Designing a minibinder against halobacterial NusA

The target is the probable transcription termination protein NusA from Halobacteria, possibly just one domain of it. The binding site lies near the start of the chain, on a helix, a strand and the neighboring loops.

Target sequence: MTLRLTEEEMRYMSLFERMTDAVVRDCIEHDDTVVFVVDSGEMGKAIGKGGANIDRVRRSIDREVEVVEFSDDEAEFVANAFQPAAIEEVEVVDENGGKVAYVDVDDTDKGLAIGKEGENIAKAKELARRHYEFDDIVLS

Starting binder, 79 residues: MSEEAAEEARALINIMLNHARRGASEEVLRQFAKVIAKYLKKPEGRKVMEEALREFYEKHGEEAIEYIEIFLRLVKEAQ

Predicted structure:
């Protein structure tokens, strides 16, 4: 596990857990968005009924907030990192001494998977590197 | 120590303990320990720590002992 956290990111993690009661694993700042990774099964607590919990977090830190659910299955985690884009399949391949995820995205969701100026795929790549040491993600 | 600071310390302690249970490296755990150690300079912070460790033990039973020992060692090193 290759996590590197700033004091501000650790403070955000603390705030998130206090406000949602969800178990948080990681926090990254990506442009104007704070992305939290929560334990498997914790998305309900993270979001809250009608989005109440996540909305409270957004208001408290006055930033855009995204939540990604952790998975003990690395392919599933990569798929989760792309939400809300619909991921059809993730294939994990060892190439040239590195680990690469080949991600099959519904044609109608490719723009969403890439995101404005590539922001979403960049976020997904960083999470995959941090938690599973992926070297790259390739959309197919 | 304010109520907000105490709540922040409690959450950070739980986050570190959960990372320890997941097999996080000591390098990762030390990052949390450095921040947590700041709260432990005051008696109230140390009381929060004791409460969090007790709650963790109650939740996980004998499994918790190993992670509590790692937590205490790394926090002491950070002080």
């Amino acid at each position: 596990m290759t996590l590197r956290l700033t004091e501000e990111e650790m403070r955000y993690m603390s705030l998130f857990e206090r406000m949602t009661d969800a178990v948080v694993r990681d926090c990254i700042e990506h442009d104007d968005t704070v992305v939290f990774v929560v334990d498997s099964g914790e998305m309900g607590k993270a979001i809250g009924k009608g989005g109440a919990n996540i909305d409270r977090v957004r208001r408290s830190i006055d930033r855009e907030v995204e939540v990604v659910e952790f998975s003990d299955d690395e392919a599933e985690f990569v798929a989760n990192a792309f939400q809300p884009a619909a991921i059809e399949e993730v294939e994990v391949v060892d190439e040239n001494g590195g680990k690469v995820a080949y991600v099959d995205v519904d044609d109608t969701d490719k723009g969403l998977a890439i995101g404005k100026e590539g922001e979403n795929i960049a976020k997904a790549k960083e999470l995959a590197r941090r938690h599973y040491e992926f070297d790259d993600i390739v959309l197919s | 120590m304010s109520e907000e600071a105490a709540e922040e310390a409690r959450a950070l302690i739980n986050i570190m303990l959960n990372h320890a249970r997941r097999g996080a490296s000591e390098e990762v755990l030390r990052q949390f320990a450095k921040v947590i150690a700041k709260y432990l300079k005051k008696p109230e912070g140390r009381k929060v720590m004791e409460e969090a460790l007790r709650e963790f033990y109650e939740k996980h039973g004998e499994e918790a002992i190993e992670y509590i020992e790692i937590f205490l060692r790394l926090v002491k090193e950070a002080q």

The target's helix presents M10, M13 and S14 among the charged E7, R11, E17 and R18, with L3, R4, L5, V23, V24, R25 and D39 nearby. The binder meets them with its first two helices. All structures and binding changes here are computed predictions, not measurements. Every edit is to the binder, and each mutant is built on and compared with the current lead, initially the starting design.

Problem: What does F32Y do in helix 2?

Solution: The mutant is expected to be a much weaker binder. F32 rests on the target's L5, M10 and M13, while tyrosine yields no reliable bound structure. Its hydroxyl may be unwelcome on this greasy patch.

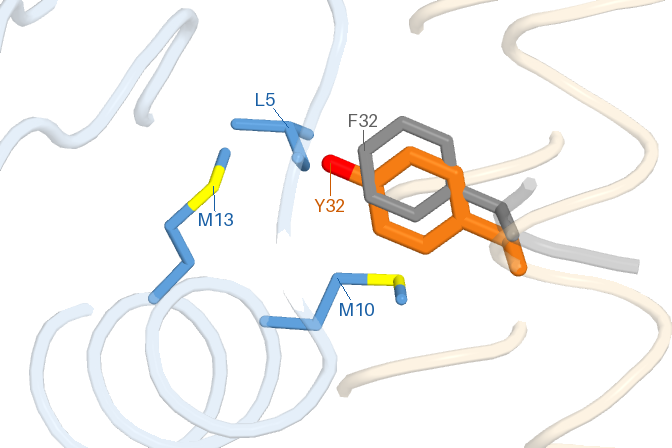
F32Y beside target L5, M10 and M13, with the old side chain gray, the new one orange and target residues blue. Dashes in these pictures mark polar contacts in a single prediction; the discussion ignores those that don't recur across predictions.

Problem: How does V28K, a turn earlier, fare?

Solution: Much weaker binding is predicted. V28 touches the target's L3, and with lysine the binder cannot be placed with confidence. A charge probably suits this hydrophobic contact poorly.

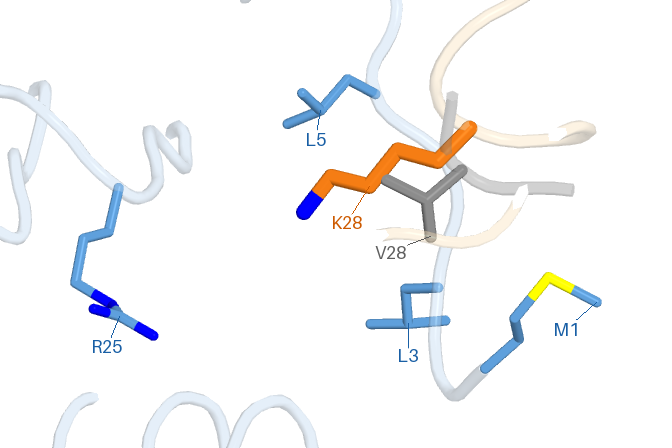
V28K with target M1, L3, L5 and R25.

Problem: What comes of A11W in helix 1?

Solution: Expected binding stays about the same. Alanine touches the target's S14, and tryptophan also reaches E17 and R18. The ring fits, but extra contact brings no evident benefit.

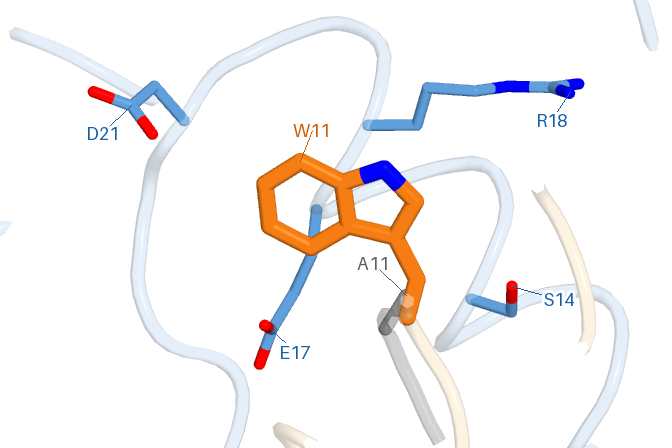
A11W with target S14, E17, R18 and D21.

Problem: What about N18R+V35L+I68F, spread over helices 1, 2 and 4?

Solution: This mutant is expected to be a much stronger binder and becomes the current lead. Binder N18 only grazes the target's V23, whereas arginine lies against it and forms a salt bridge with E17. Leucine at 35 keeps valine's contacts with target E7 and M10 and adds R11. Position 68 makes no lasting target contact either way.

Elsewhere, binder Y39 gains a hydrogen bond to target R11, binder K38 comes near that same positive charge, and binder H19 stops packing against target R25. Charge pairing and fuller packing could both help, but no edit can be credited alone.

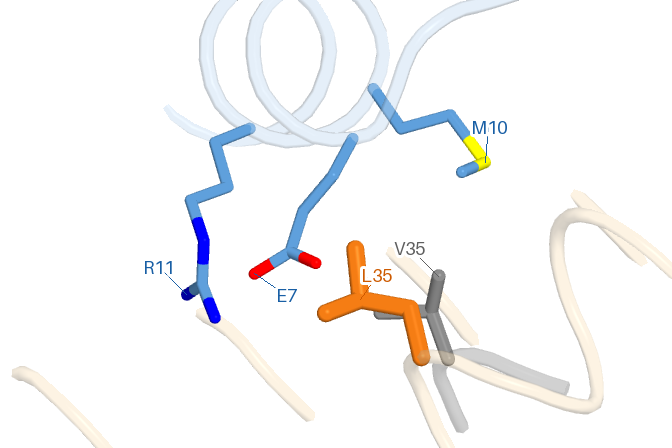
V35L with target E7, M10 and R11.

Problem: What happens with A11S?

Solution: A stronger binder is expected, so the current lead takes on serine. It keeps alanine's contacts with target S14 and R18 and adds a hydrogen bond to S14, although binder I15 loses touch with target V24. Given the tryptophan result, a well-placed hydroxyl seems more useful here than bulk.

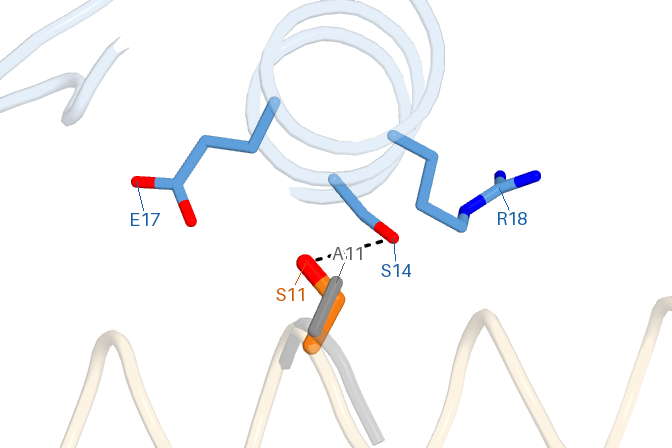
A11S with target S14, E17 and R18.

Problem: What is the effect of H19R in helix 1?

Solution: The prediction is a much weaker binder. In the current lead, H19 again lies against target R25 and hydrogen-bonds to its backbone. Arginine keeps the bond but loses the packing, and a new bond from binder R18 to the target's V24 backbone does not compensate. Replacing a ring with a positive chain beside R25 may be the cost.

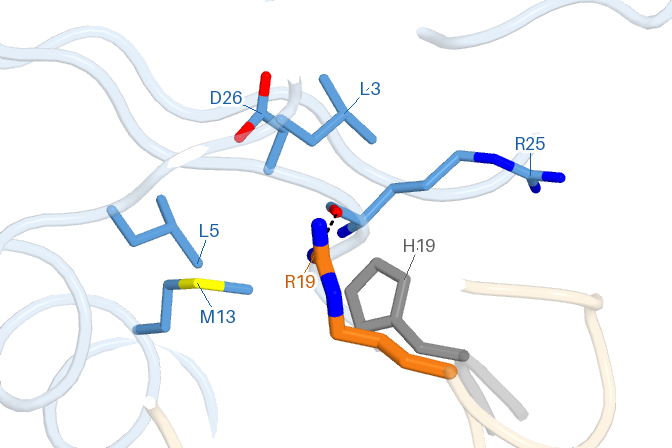
H19R with target L3, L5, M13, R25 and D26.

Problem: How does F32Y behave in the current lead?

Solution: Again, expect a much weaker binder. This time the complex can be modelled, and tyrosine keeps phenylalanine's contacts with target L5 and M10 but loses M13. The hydroxyl remains the likely difficulty in these nonpolar surroundings.

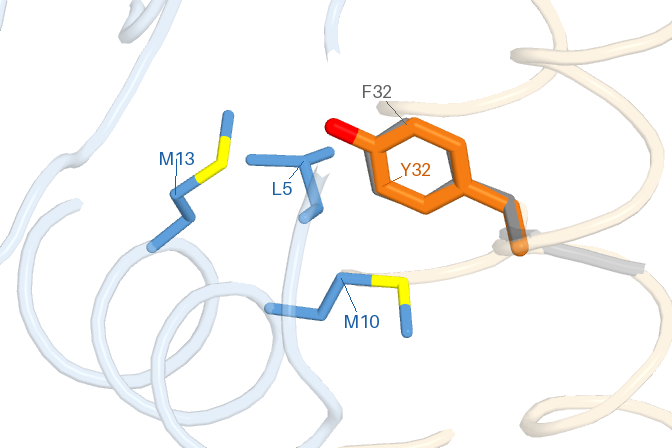
F32Y with target L5, M10 and M13.

Problem: What does Q31H change in helix 2?

Solution: It is expected to make a weaker binder. Q31 hydrogen-bonds to the target's L5 backbone and touches M10. Histidine touches R4 and M10 but drops the bond, perhaps because its ring cannot match the reach of glutamine's flexible amide.

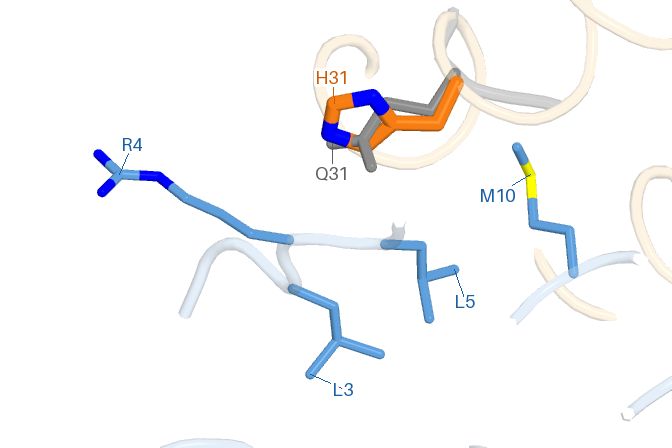
Q31H with target L3, R4, L5 and M10.

Problem: And H19F?

Solution: This one is expected to be a stronger binder and becomes the current lead. Phenylalanine gives up histidine's backbone bond to target R25, but still packs against that residue and adds M13. Binder R18 also bonds to the target's V24 backbone, and binder V28 gains contact with target L5. Since arginine keeps the R25 bond yet fares badly, nonpolar packing seems to matter more here.

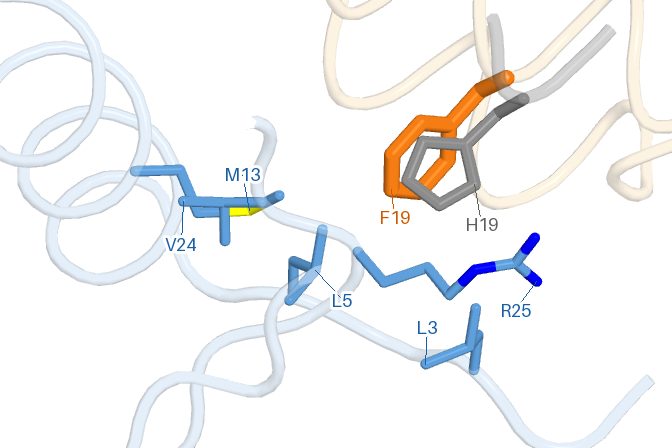
H19F with target L3, L5, M13, V24 and R25.

Problem: Where does E8Y, early in helix 1, lead?

Solution: Predicted binding is much weaker. E8 forms a salt bridge with target R11, whereas tyrosine merely touches R11 and S14. Binder S11 also stops packing on target S14, and binder L12 loses both M10 and S14. The ring probably disturbs the helix's fit as well as removing a charge pair.

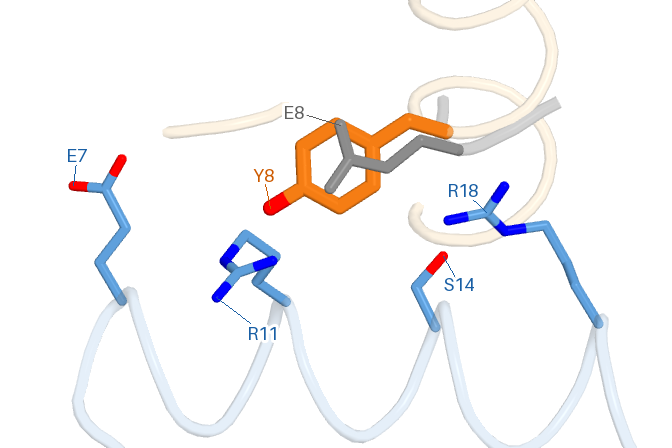
E8Y with target E7, R11, S14 and R18.

Problem: What about its neighbor, with E7Q?

Solution: The mutant should bind about as well, by prediction, and the current lead stays. Either side chain only brushes target R18, so this charge appears to contribute little.

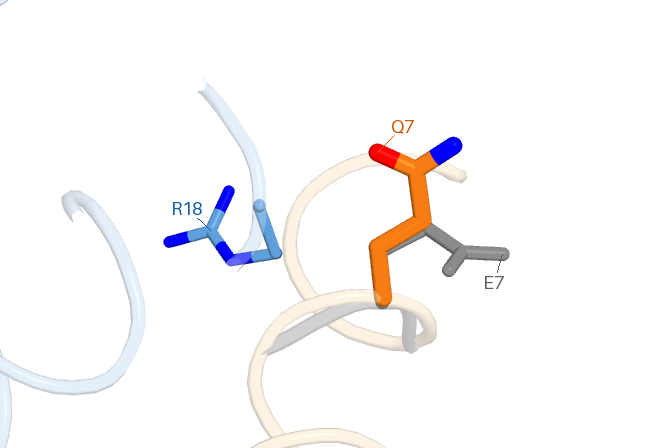
Binder E7Q with target R18.

Problem: What follows from E27K in helix 2?

Solution: Expected binding is essentially unchanged, and the edit is not kept. E27 has a salt bridge with target R4, while lysine makes no stable target contact. Binder F19 also slips off target R25. The contacts do not explain this tolerance, though salt bridges exposed to water are often worth little.

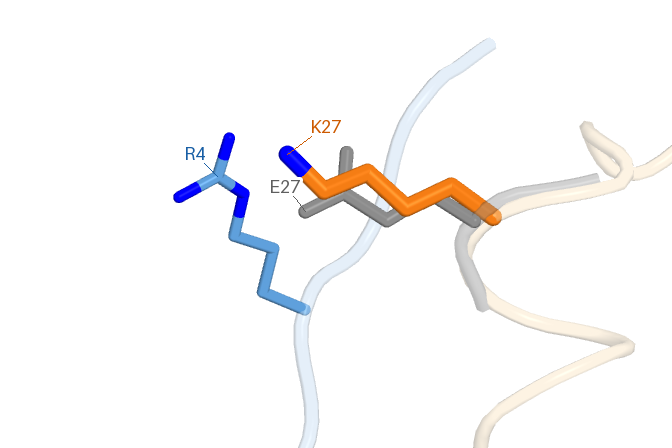
E27K with target R4.

Problem: How does L35R fare?

Solution: A much weaker binder is expected. Leucine covers target E7, M10 and R11. Arginine gains a salt bridge with E7 and still touches R11, but abandons M10. Binder E8 loses its bridge to R11, and binder V28 leaves target L5. The new charge pair apparently cannot repay these losses.

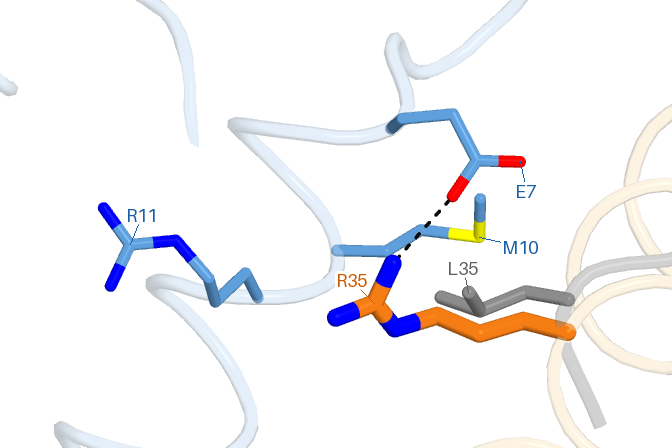
L35R with target E7, M10 and R11.

Problem: What does F32D+L35A+Y39E do along helix 2?

Solution: It is expected to be a much weaker binder, and no dependable complex emerges. The original side chains cover target L5, E7, M10 and R11, with Y39 hydrogen-bonding to R11. Stripping away so much hydrophobic surface is a plausible cause, but individual effects cannot be separated.

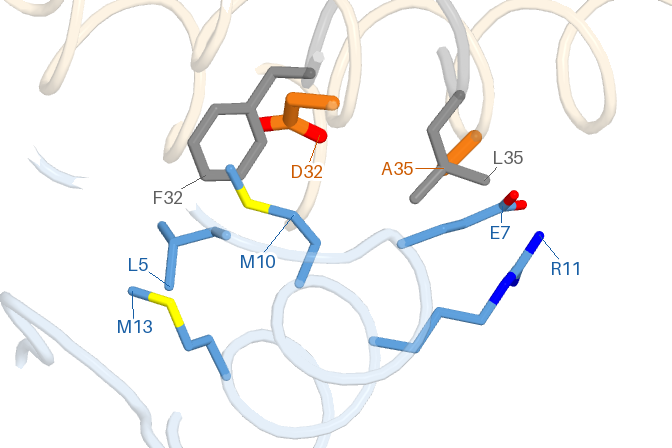
F32D and L35A with target L5, E7, M10, R11 and M13.

Problem: What about A24V, in the loop between helices 1 and 2?

Solution: Predicted binding holds about level, so alanine stays. It scarcely reaches target M1, and valine finds no consistent partner, while binder V28 loses target L5. The position appears peripheral.

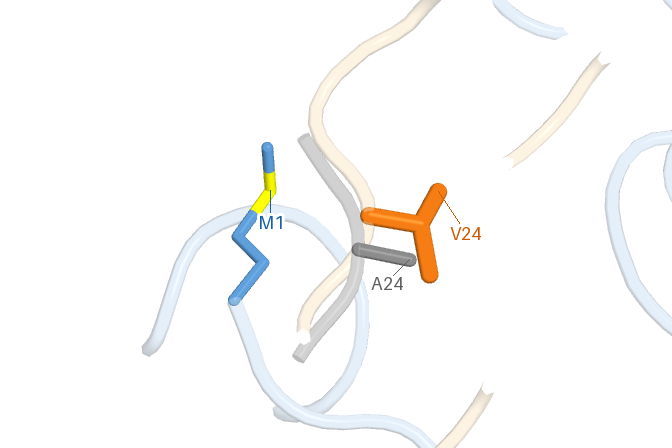
A24V with target M1.

Problem: How does S11W+Q31H+L35R turn out?

Solution: Much weaker binding is expected, with no trustworthy bound arrangement. The edits remove the side chains that hydrogen-bond to target S14 and the L5 backbone, plus the leucine over M10. Q31H and L35R are each unfavorable alone, so tryptophan need not be responsible.

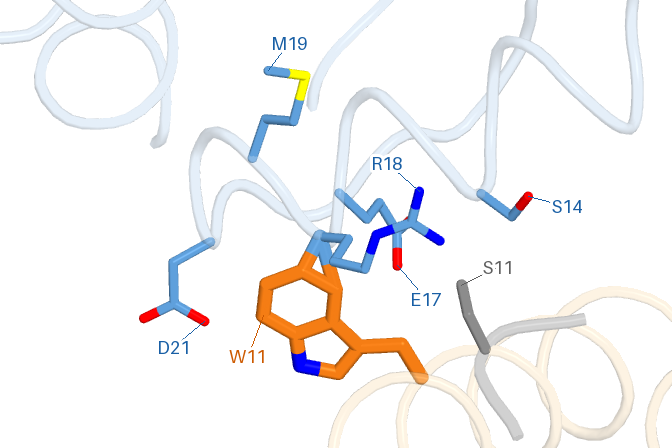
S11W with target S14, E17, R18, M19 and D21.

Problem: What results from S11K+F19W+L35V?

Solution: The mutant is expected to be a much weaker binder. Lysine touches target S14, E17 and R18 without serine's hydrogen bond. Tryptophan trades packing on target M13 and R25 for L3, L5, D26 and a bond to the R25 backbone. Valine reaches only target E7, losing M10 and R11.

Binder E8 and R22 gain backbone hydrogen bonds, but R22 loses its salt bridge to target D39, and binder R18 its bond to target V24. Reduced methionine coverage may matter, though no edit is isolated.

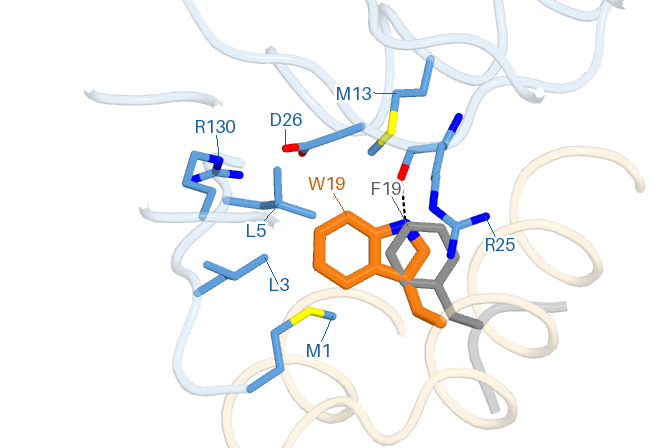
F19W with target M1, L3, L5, M13, R25, D26 and R130.

The best design carries A11S+N18R+H19F+V35L+I68F. Its interface is confidently modelled, and it is expected to be a much stronger binder than the start.

Final sequence: MSEEAAEEARSLINIMLRFARRGASEEVLRQFAKLIAKYLKKPEGRKVMEEALREFYEKHGEEAIEYFEIFLRLVKEAQ

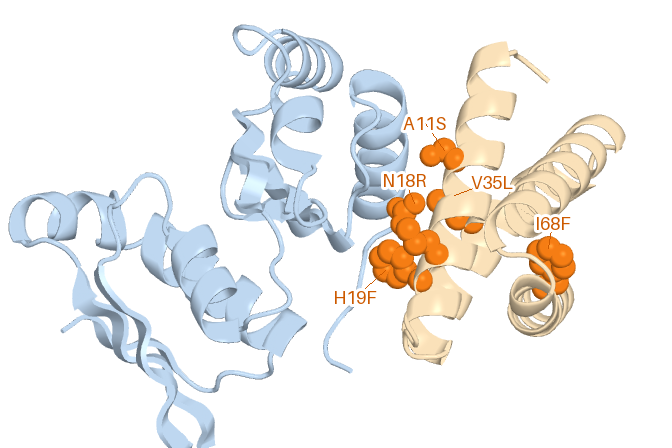
The final complex, with the target pale blue, the binder pale orange and side chains that differ from the start as orange spheres.

The predictions favor a binder that covers the target's L5, M10 and M13 with nonpolar side chains: phenylalanine at 19 and 32, leucine at 35 and valine at 28, alongside the untested L12 and I15. Around that patch, they favor serine at 11 for target S14, glutamine at 31 for the L5 backbone, and glutamate at 8 for R11. Arginine at 18 pairs with target E17, though its benefit is seen only in combination.

They disfavor positive charges at binder positions 19, 28 and 35, tyrosine at 8 or 32, and histidine at 31. Binder positions 7, 24 and 27 tolerate the edits tried. On this target, a new salt bridge appears a poor trade for lost hydrophobic packing.